User: The target is an XRE family transcriptional regulator.

Target sequence: MIDKMAQFTVFGKDIKKRLIDLEHTQVWLIEQVRQTTGLYFDDSYLYKIQTGQLATPKIVSAIRDILELPGDERSG

Starting minibinder: MSELERLARELGGPFASMYYHILNSPGIDVSYVEGHYDDIMEDMGPDSEEAKLVARFFELLIEEVRRRKQ

Predicted structure:
């Protein structure tokens, strides 16, 4: 894997680690966000979130709720 | 090519993907697009050059969805 995670924020890395812990895919997360928010979401949007290029409140809040990442400072 | 389409392509994903999804989905109304606009603008703030382009993109997209709903 090329060094894509070096560009990820702490939140972006926590998303990836949490998906591994939960044994869920990125596709699963994308679908959960679509269902809970009713908003458009896809892999390119998720990438923007994970790199900090977007931090849209409704999307970020949904991701935190789905993955149980309540803004703790602990790394995963 | 319309200004809307040019902006979608210039901004790229996810804005390009959203553009094609919204305009190819006849059941989507203006409030759906406004929801995205509000969320994204709250994040970006008003002063960045990218925020200006994104704001223009959403204004044109909302206008186009309204026009199609007529």
């Amino acid at each position: 894997m090329i060094d894509k995670m070096a560009q990820f924020t702490v939140f972006g890395k926590d998303i990836k680690k949490r998906l591994i812990d939960l044994e869920h895919t990125q596709v699963w997360l994308i679908e959960q966000v679509r269902q809970t928010t009713g908003l458009y979401f896809d892999d390119s949007y998720l990438y923007k979130i994970q790199t900090g290029q977007l931090a849209t409140p409704k999307i970020v809040s949904a991701i935190r709720d789905i993955l149980e990442l309540p803004g703790d400072e602990r790394s995963g | 090519m319309s200004e809307l389409e040019r902006l979608a392509r210039e901004l790229g994903g996810p804005f390009a993907s959203m553009y094609y999804h919204i305009l190819n989905s006849p059941g989507i109304d203006v409030s759906y697009v406004e929801g995205h606009y509000d969320d994204i603008m709250e994040d970006m703030g008003p002063d960045s050059e990218e925020a200006k382009l994104v704001a223009r993109f959403f204004e044109l997209l909302i206008e186009e969805v309204r026009r199609r709903k007529q």

All structures and binding effects here are computed predictions, not measurements.

Compare the candidate carrying binder mutations Y32R and E42V with its parent, the starting design: which is predicted to bind more tightly?

Advisor: The parent, by a wide margin. In the binder's third helix, Y32 rests against target L39 and Y40 and hydrogen-bonds to the Y40 backbone, while E42 touches target P57. The candidate cannot be placed reliably on the target. Losing the aromatic ring may matter, but the two mutations cannot be separated.

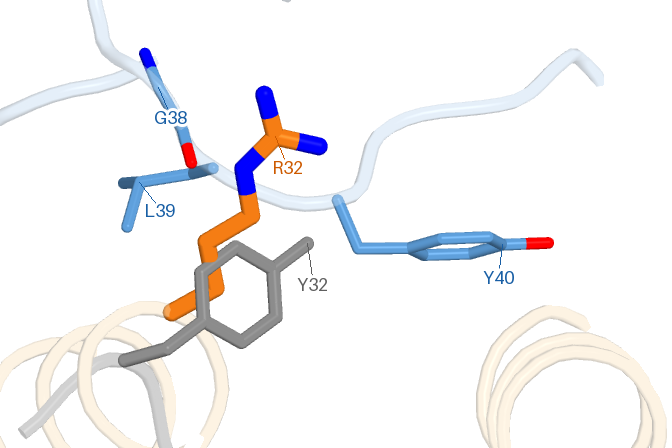
Y32R near target G38, L39 and Y40, with the old side chain gray, the new one orange and target residues blue. Each close-up shows one of several predicted models, with close polar atoms joined by dashes; the text counts only contacts that most of the models share.

User: Is F15Y expected to make the binder stickier?

Advisor: No, less sticky in the prediction. F15, in the second helix, has no consistent contact with the target, and tyrosine only grazes target L54. The added hydroxyl may suit that hydrophobic neighbor poorly, though so faint a contact explains little.

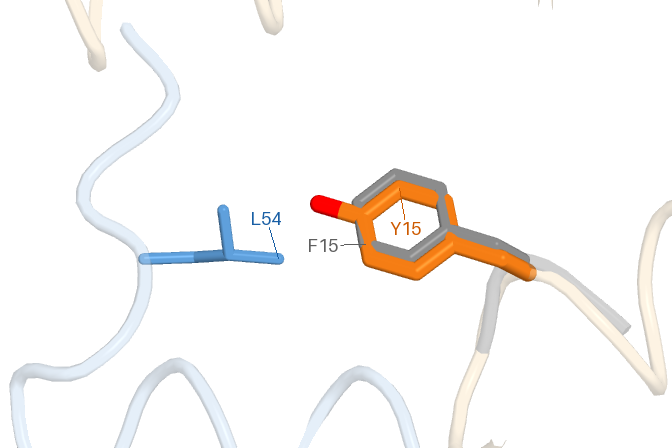
F15Y beside target L54.

User: Do I40W and E42A make a better predicted binder?

Advisor: No, a much worse one. These third-helix residues normally lie against a target loop and the helix following it, I40 on T56 and E42 on P57. With both replaced, the binding position becomes uncertain. Tryptophan could be too bulky, or alanine too short to reach the proline.

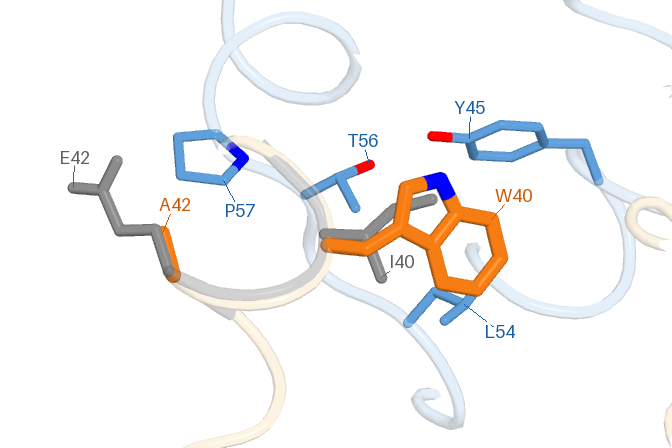
I40W and E42A with target Y45, L54, T56 and P57.

User: Would a candidate with D39F and I40V be preferred over the parent?

Advisor: No, the parent is predicted to bind far better, and the candidate finds no dependable fit. Binder D39, in the third helix, contacts target T56 and K58 and hydrogen-bonds to the K58 backbone. A phenylalanine side chain cannot make that bond, and valine offers target T56 less surface than I40 does. Either could contribute.

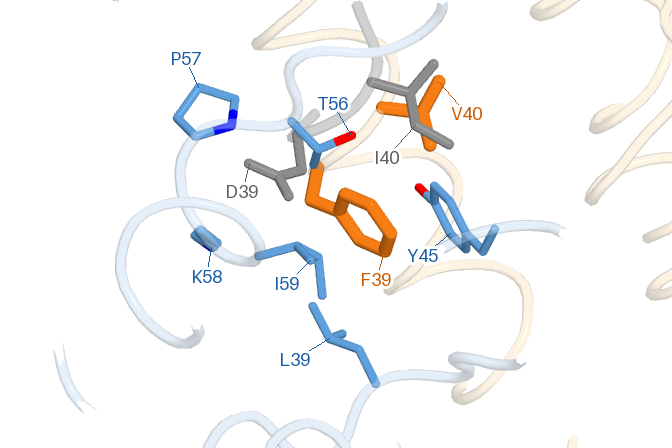
D39F and I40V near target L39, T56, P57, K58 and I59.

User: Do H21A and G27N strengthen or weaken the modelled complex?

Advisor: Neither; predicted binding is about the same, so the parent stays. Second-helix position 21 touches target Y40 as either histidine or alanine, suggesting the imidazole is dispensable. Loop position 27 stays clear of the target. Elsewhere, binder H36 gains contact with target Y45 and I59, binder S17 leaves target Y40, and binder Y32 now bonds to the Y40 backbone through its own backbone.

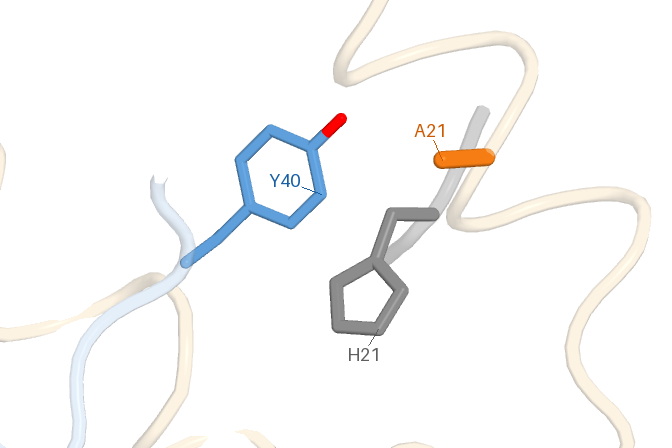
H21A beside target Y40.

User: Which should bind more tightly, the parent or a candidate with M18F and D39N?

Advisor: The parent is predicted to, by far; the candidate's placement is unreliable. M18, in the second helix, lies against target Y40, and phenylalanine substitutes a rigid ring for its flexible chain. Asparagine keeps the shape of D39 but removes its charge beside target K58. Both are plausible costs.

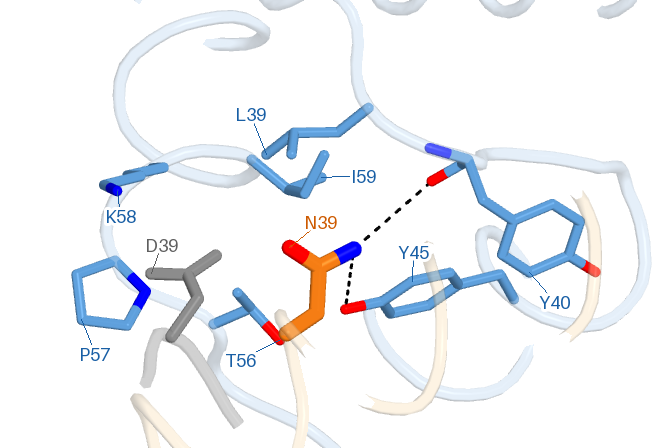
D39N near target L39, T56, P57, K58 and I59.

User: Does P14N make the binder stickier in the predictions?

Advisor: No, it is predicted to be less sticky, with no clearly defined binding position. P14, early in the second helix, sits against target Y45 and K48. Its compact, nonpolar ring probably suits the tyrosine and the lysine's carbon chain better than a polar amide does. Proline may also steady the local backbone.

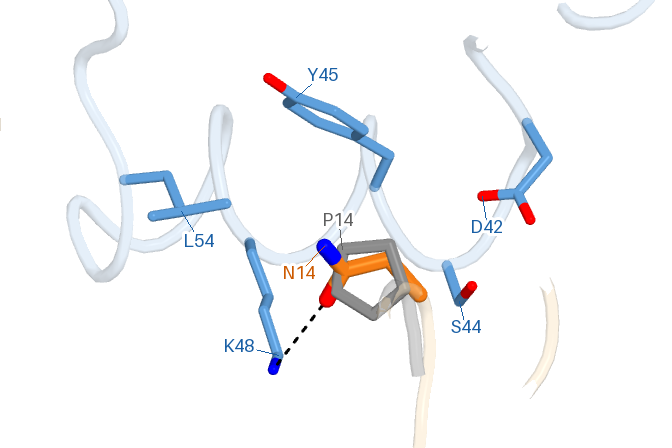
P14N near target S44, Y45, K48 and L54.

User: Is the design with D39I and D43M expected to be a better binder?

Advisor: No, a far worse one in the model, which cannot dock it convincingly. Both aspartates hydrogen-bond from the third helix to the target backbone, D39 at K58 and D43 at A55, and both touch target T56. Hydrophobic replacements would likely leave those backbone groups without good partners.

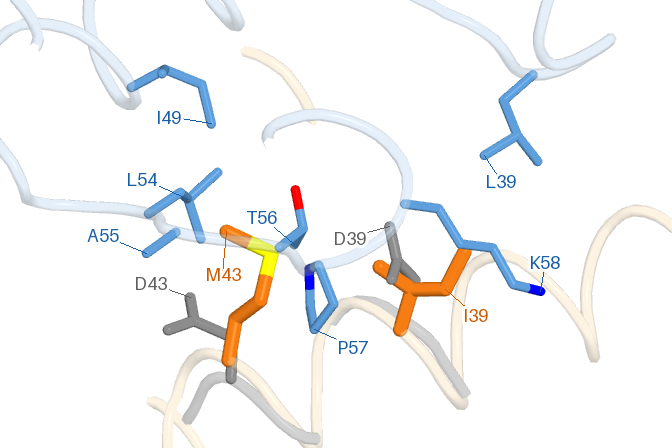
D43M and D39I, overlaid on the parent's pose, near target A55, T56, P57 and K58.

User: Would the G13D and L23M candidate be preferred for engaging the target?

Advisor: Yes, it is predicted to bind better and becomes the parent. G13, in the loop before the second helix, only skims target S44 and K48. D13 settles against S44 and hydrogen-bonds through its backbone to K48, while binder P14 gains contact with target L54. Second-helix position 23 remains off the interface, making D13 the likelier cause, though it is not tested alone.

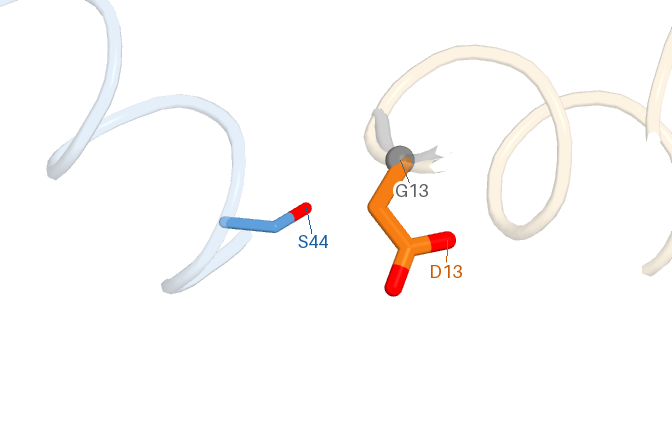
G13D beside target S44.

User: Do D13Y and M18E strengthen or weaken the predicted complex?

Advisor: They weaken it greatly in the prediction, leaving its arrangement in doubt. Tyrosine brings bulk where D13 fits against target S44 and bonds to K48. Glutamate puts a charge where M18 offers target Y40 a hydrophobic surface. Either could disrupt the fit.

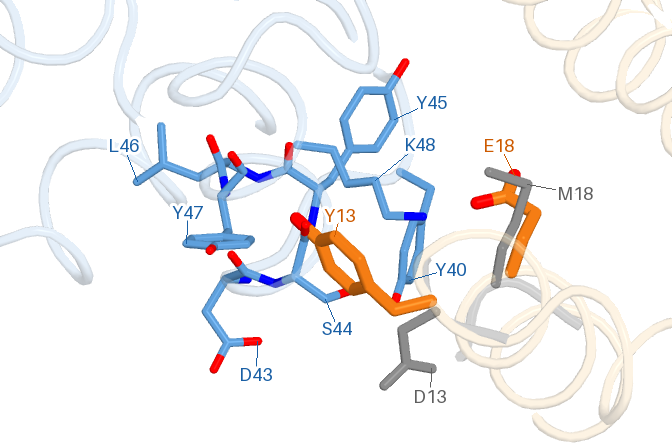
D13Y and M18E, overlaid on the parent's pose, near target Y40, S44, Y45 and K48.

User: Compare the parent with a candidate carrying S17G and G35N: which is expected to bind more tightly?

Advisor: The candidate is predicted to, and both mutations carry forward. In the second helix, S17 rests on target Y40, which glycine just brushes. In the third, G35 lightly touches target K58, and asparagine adds a faint contact with target L39. These small shifts do not clearly explain the gain, although removing the serine side chain may give Y40 room.

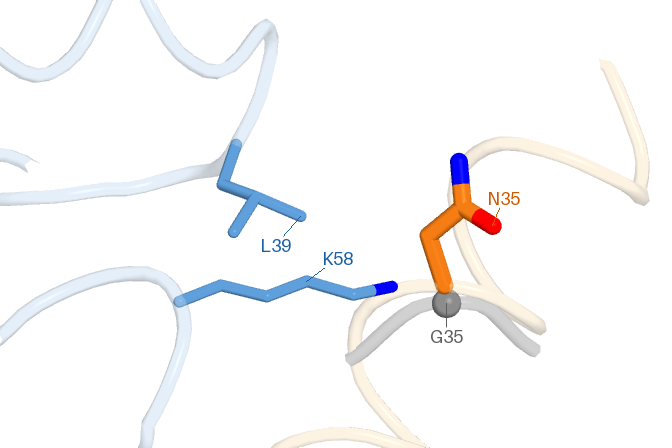
G35N with target L39 and K58.

User: Are E42M and D43W predicted to make the binder stickier?

Advisor: No, much less sticky. M42 keeps the contact that E42 makes with target P57. W43 still touches target L54, A55 and T56 and even reaches Q53, but the hydrogen bond from D43 to the A55 backbone disappears. That bond may be worth more than the added surface, though a cost from M42 cannot be excluded.

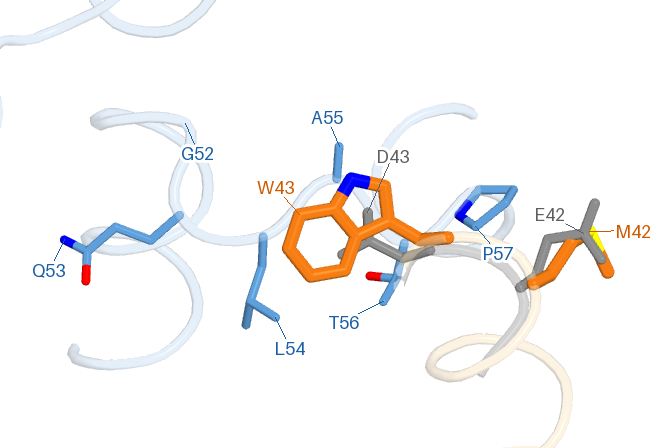
D43W and E42M along target Q53, L54, A55, T56 and P57.

User: Does H36N make a better binder in the model?

Advisor: Yes, a far better one by prediction, and it becomes the parent. Like histidine, this third-helix asparagine touches target L39 and Y40 and hydrogen-bonds to the Y40 backbone. The gains lie around it: binder G17 forms a backbone hydrogen bond to target Y40, binder Y32 reaches target G38, and binder D39 meets target L39. The smaller side chain seems to preserve the bond while letting both helices settle closer.

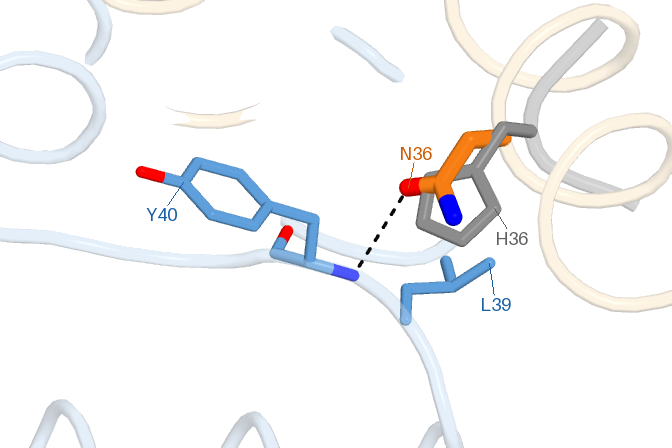
H36N beside target L39 and Y40.

User: Would G17I with D39Y be preferred over this parent?

Advisor: No, the parent is predicted to bind much better. Isoleucine loses the backbone bond from G17 and only skims target Y40, D42 and S44. Tyrosine keeps contact with target L39 and K58, but gives up T56, P57 and the hydrogen bonds D39 makes to the K58 and I59 backbone.

Binder I40 shifts from target T56 to Y45, binder D43 also leaves T56, and binder D13 loses its bond to target K48. The added bulk appears to displace the binder.

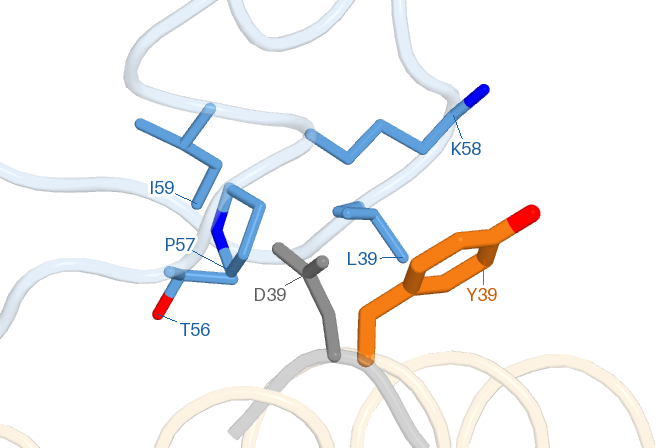
D39Y near target L39, T56, P57, K58 and I59.

User: Do M18Y and D39N strengthen or weaken the computed complex?

Advisor: They weaken it sharply in the prediction. Y18 still lies against target Y40, but lacks the backbone hydrogen bond that M18 makes to it in this parent. N39 retains the bond to the target's K58 backbone while losing the one to I59 and the contact with P57. Aspartate can accept hydrogen bonds at both oxygens, which may suit this site better, but neither mutation is isolated.

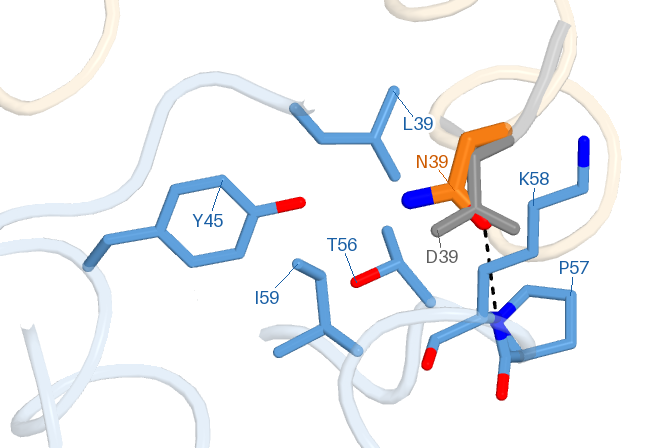
D39N with target L39, T56, P57, K58 and I59.

User: Which is predicted to bind more tightly, the N36Y and E50L candidate or the parent?

Advisor: The parent, by a large margin; how the candidate would sit is unclear. E50, in the fourth helix, makes no regular target contact, so suspicion falls mainly on Y36. Its large ring may not fit where N36 nestles against target L39 and bonds to the Y40 backbone.

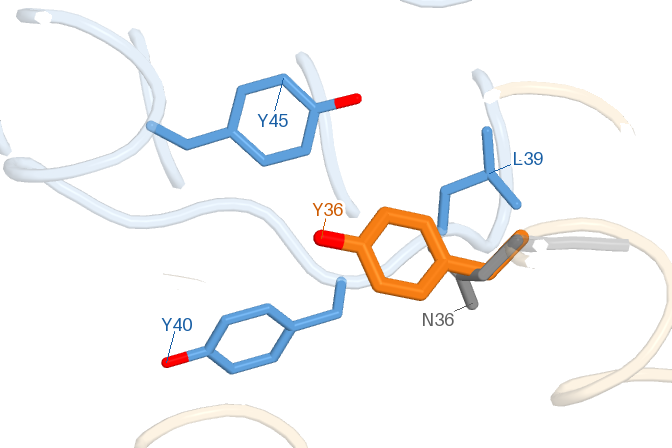
N36Y near target L39, Y40 and Y45.

User: Should L11F and G17I make the binder stickier?

Advisor: No, the prediction is far less sticky. First-helix position 11 stays away from the target either way. I17 again trades the backbone bond to target Y40 for glancing contacts with Y40, D42 and S44. Binder P14 gains target S44, but D13 and M18 lose their backbone bonds to target K48 and Y40, and Y32 loses target G38. The recurring pattern suggests that isoleucine props the interface open.

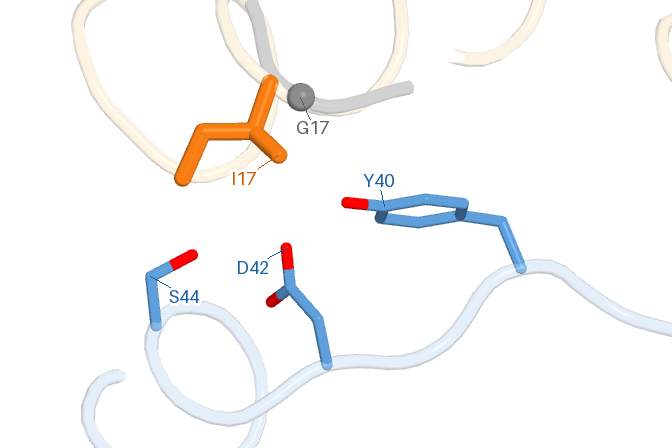
G17I near target Y40, D42 and S44.

User: Do M18I and N36R make a better predicted binder?

Advisor: No, a much worse one, without a trustworthy bound arrangement. In the parent, both positions touch and hydrogen-bond to target Y40. Branched isoleucine may fit less readily than methionine, and arginine is much longer than asparagine and charged. Their separate effects are unknown.

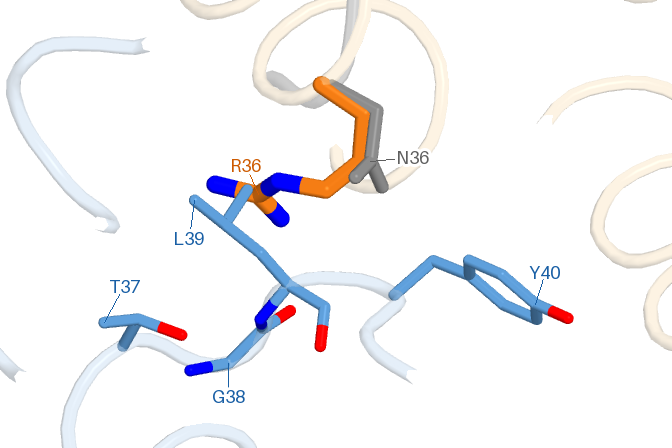
N36R, overlaid on the parent's pose, near target T37, G38, L39 and Y40.

User: Which design comes out best, and what does this target want from a binder?

Advisor: The best carries G13D, S17G, L23M, G35N and H36N. It is predicted to bind far better than the start, with a confidently modelled interface.

Final sequence: MSELERLARELGDPFAGMYYHIMNSPGIDVSYVENNYDDIMEDMGPDSEEAKLVARFFELLIEEVRRRKQ

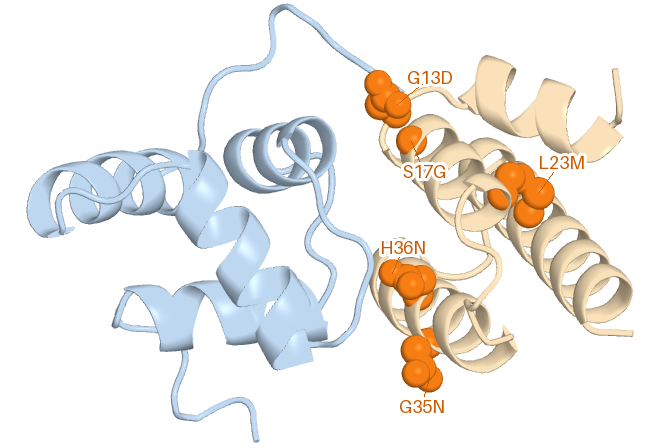
The whole final complex, with the target pale blue, the binder pale orange and side chains that differ from the start as orange spheres.

The predictions favor a close fit around target Y40. That means glycine at binder position 17, flexible methionine at 18, and Y32 and a compact N36 hydrogen-bonding to the Y40 backbone. H36N is the clearest isolated gain, while position 21 appears to tolerate alanine.

Along target A55 to I59, they favor short hydrogen-bond acceptors, binder D39 and D43, supported by I40 on target T56 and E42 on target P57. At the target helix bearing S44, Y45 and K48, they favor binder D13 and P14.

They disfavor bulk at binder positions 17 and 36, replacing either aspartate at 39 or 43, asparagine at 14 and tyrosine at 15. Only the last two are tested alone; the other cautions are inferred from paired mutations.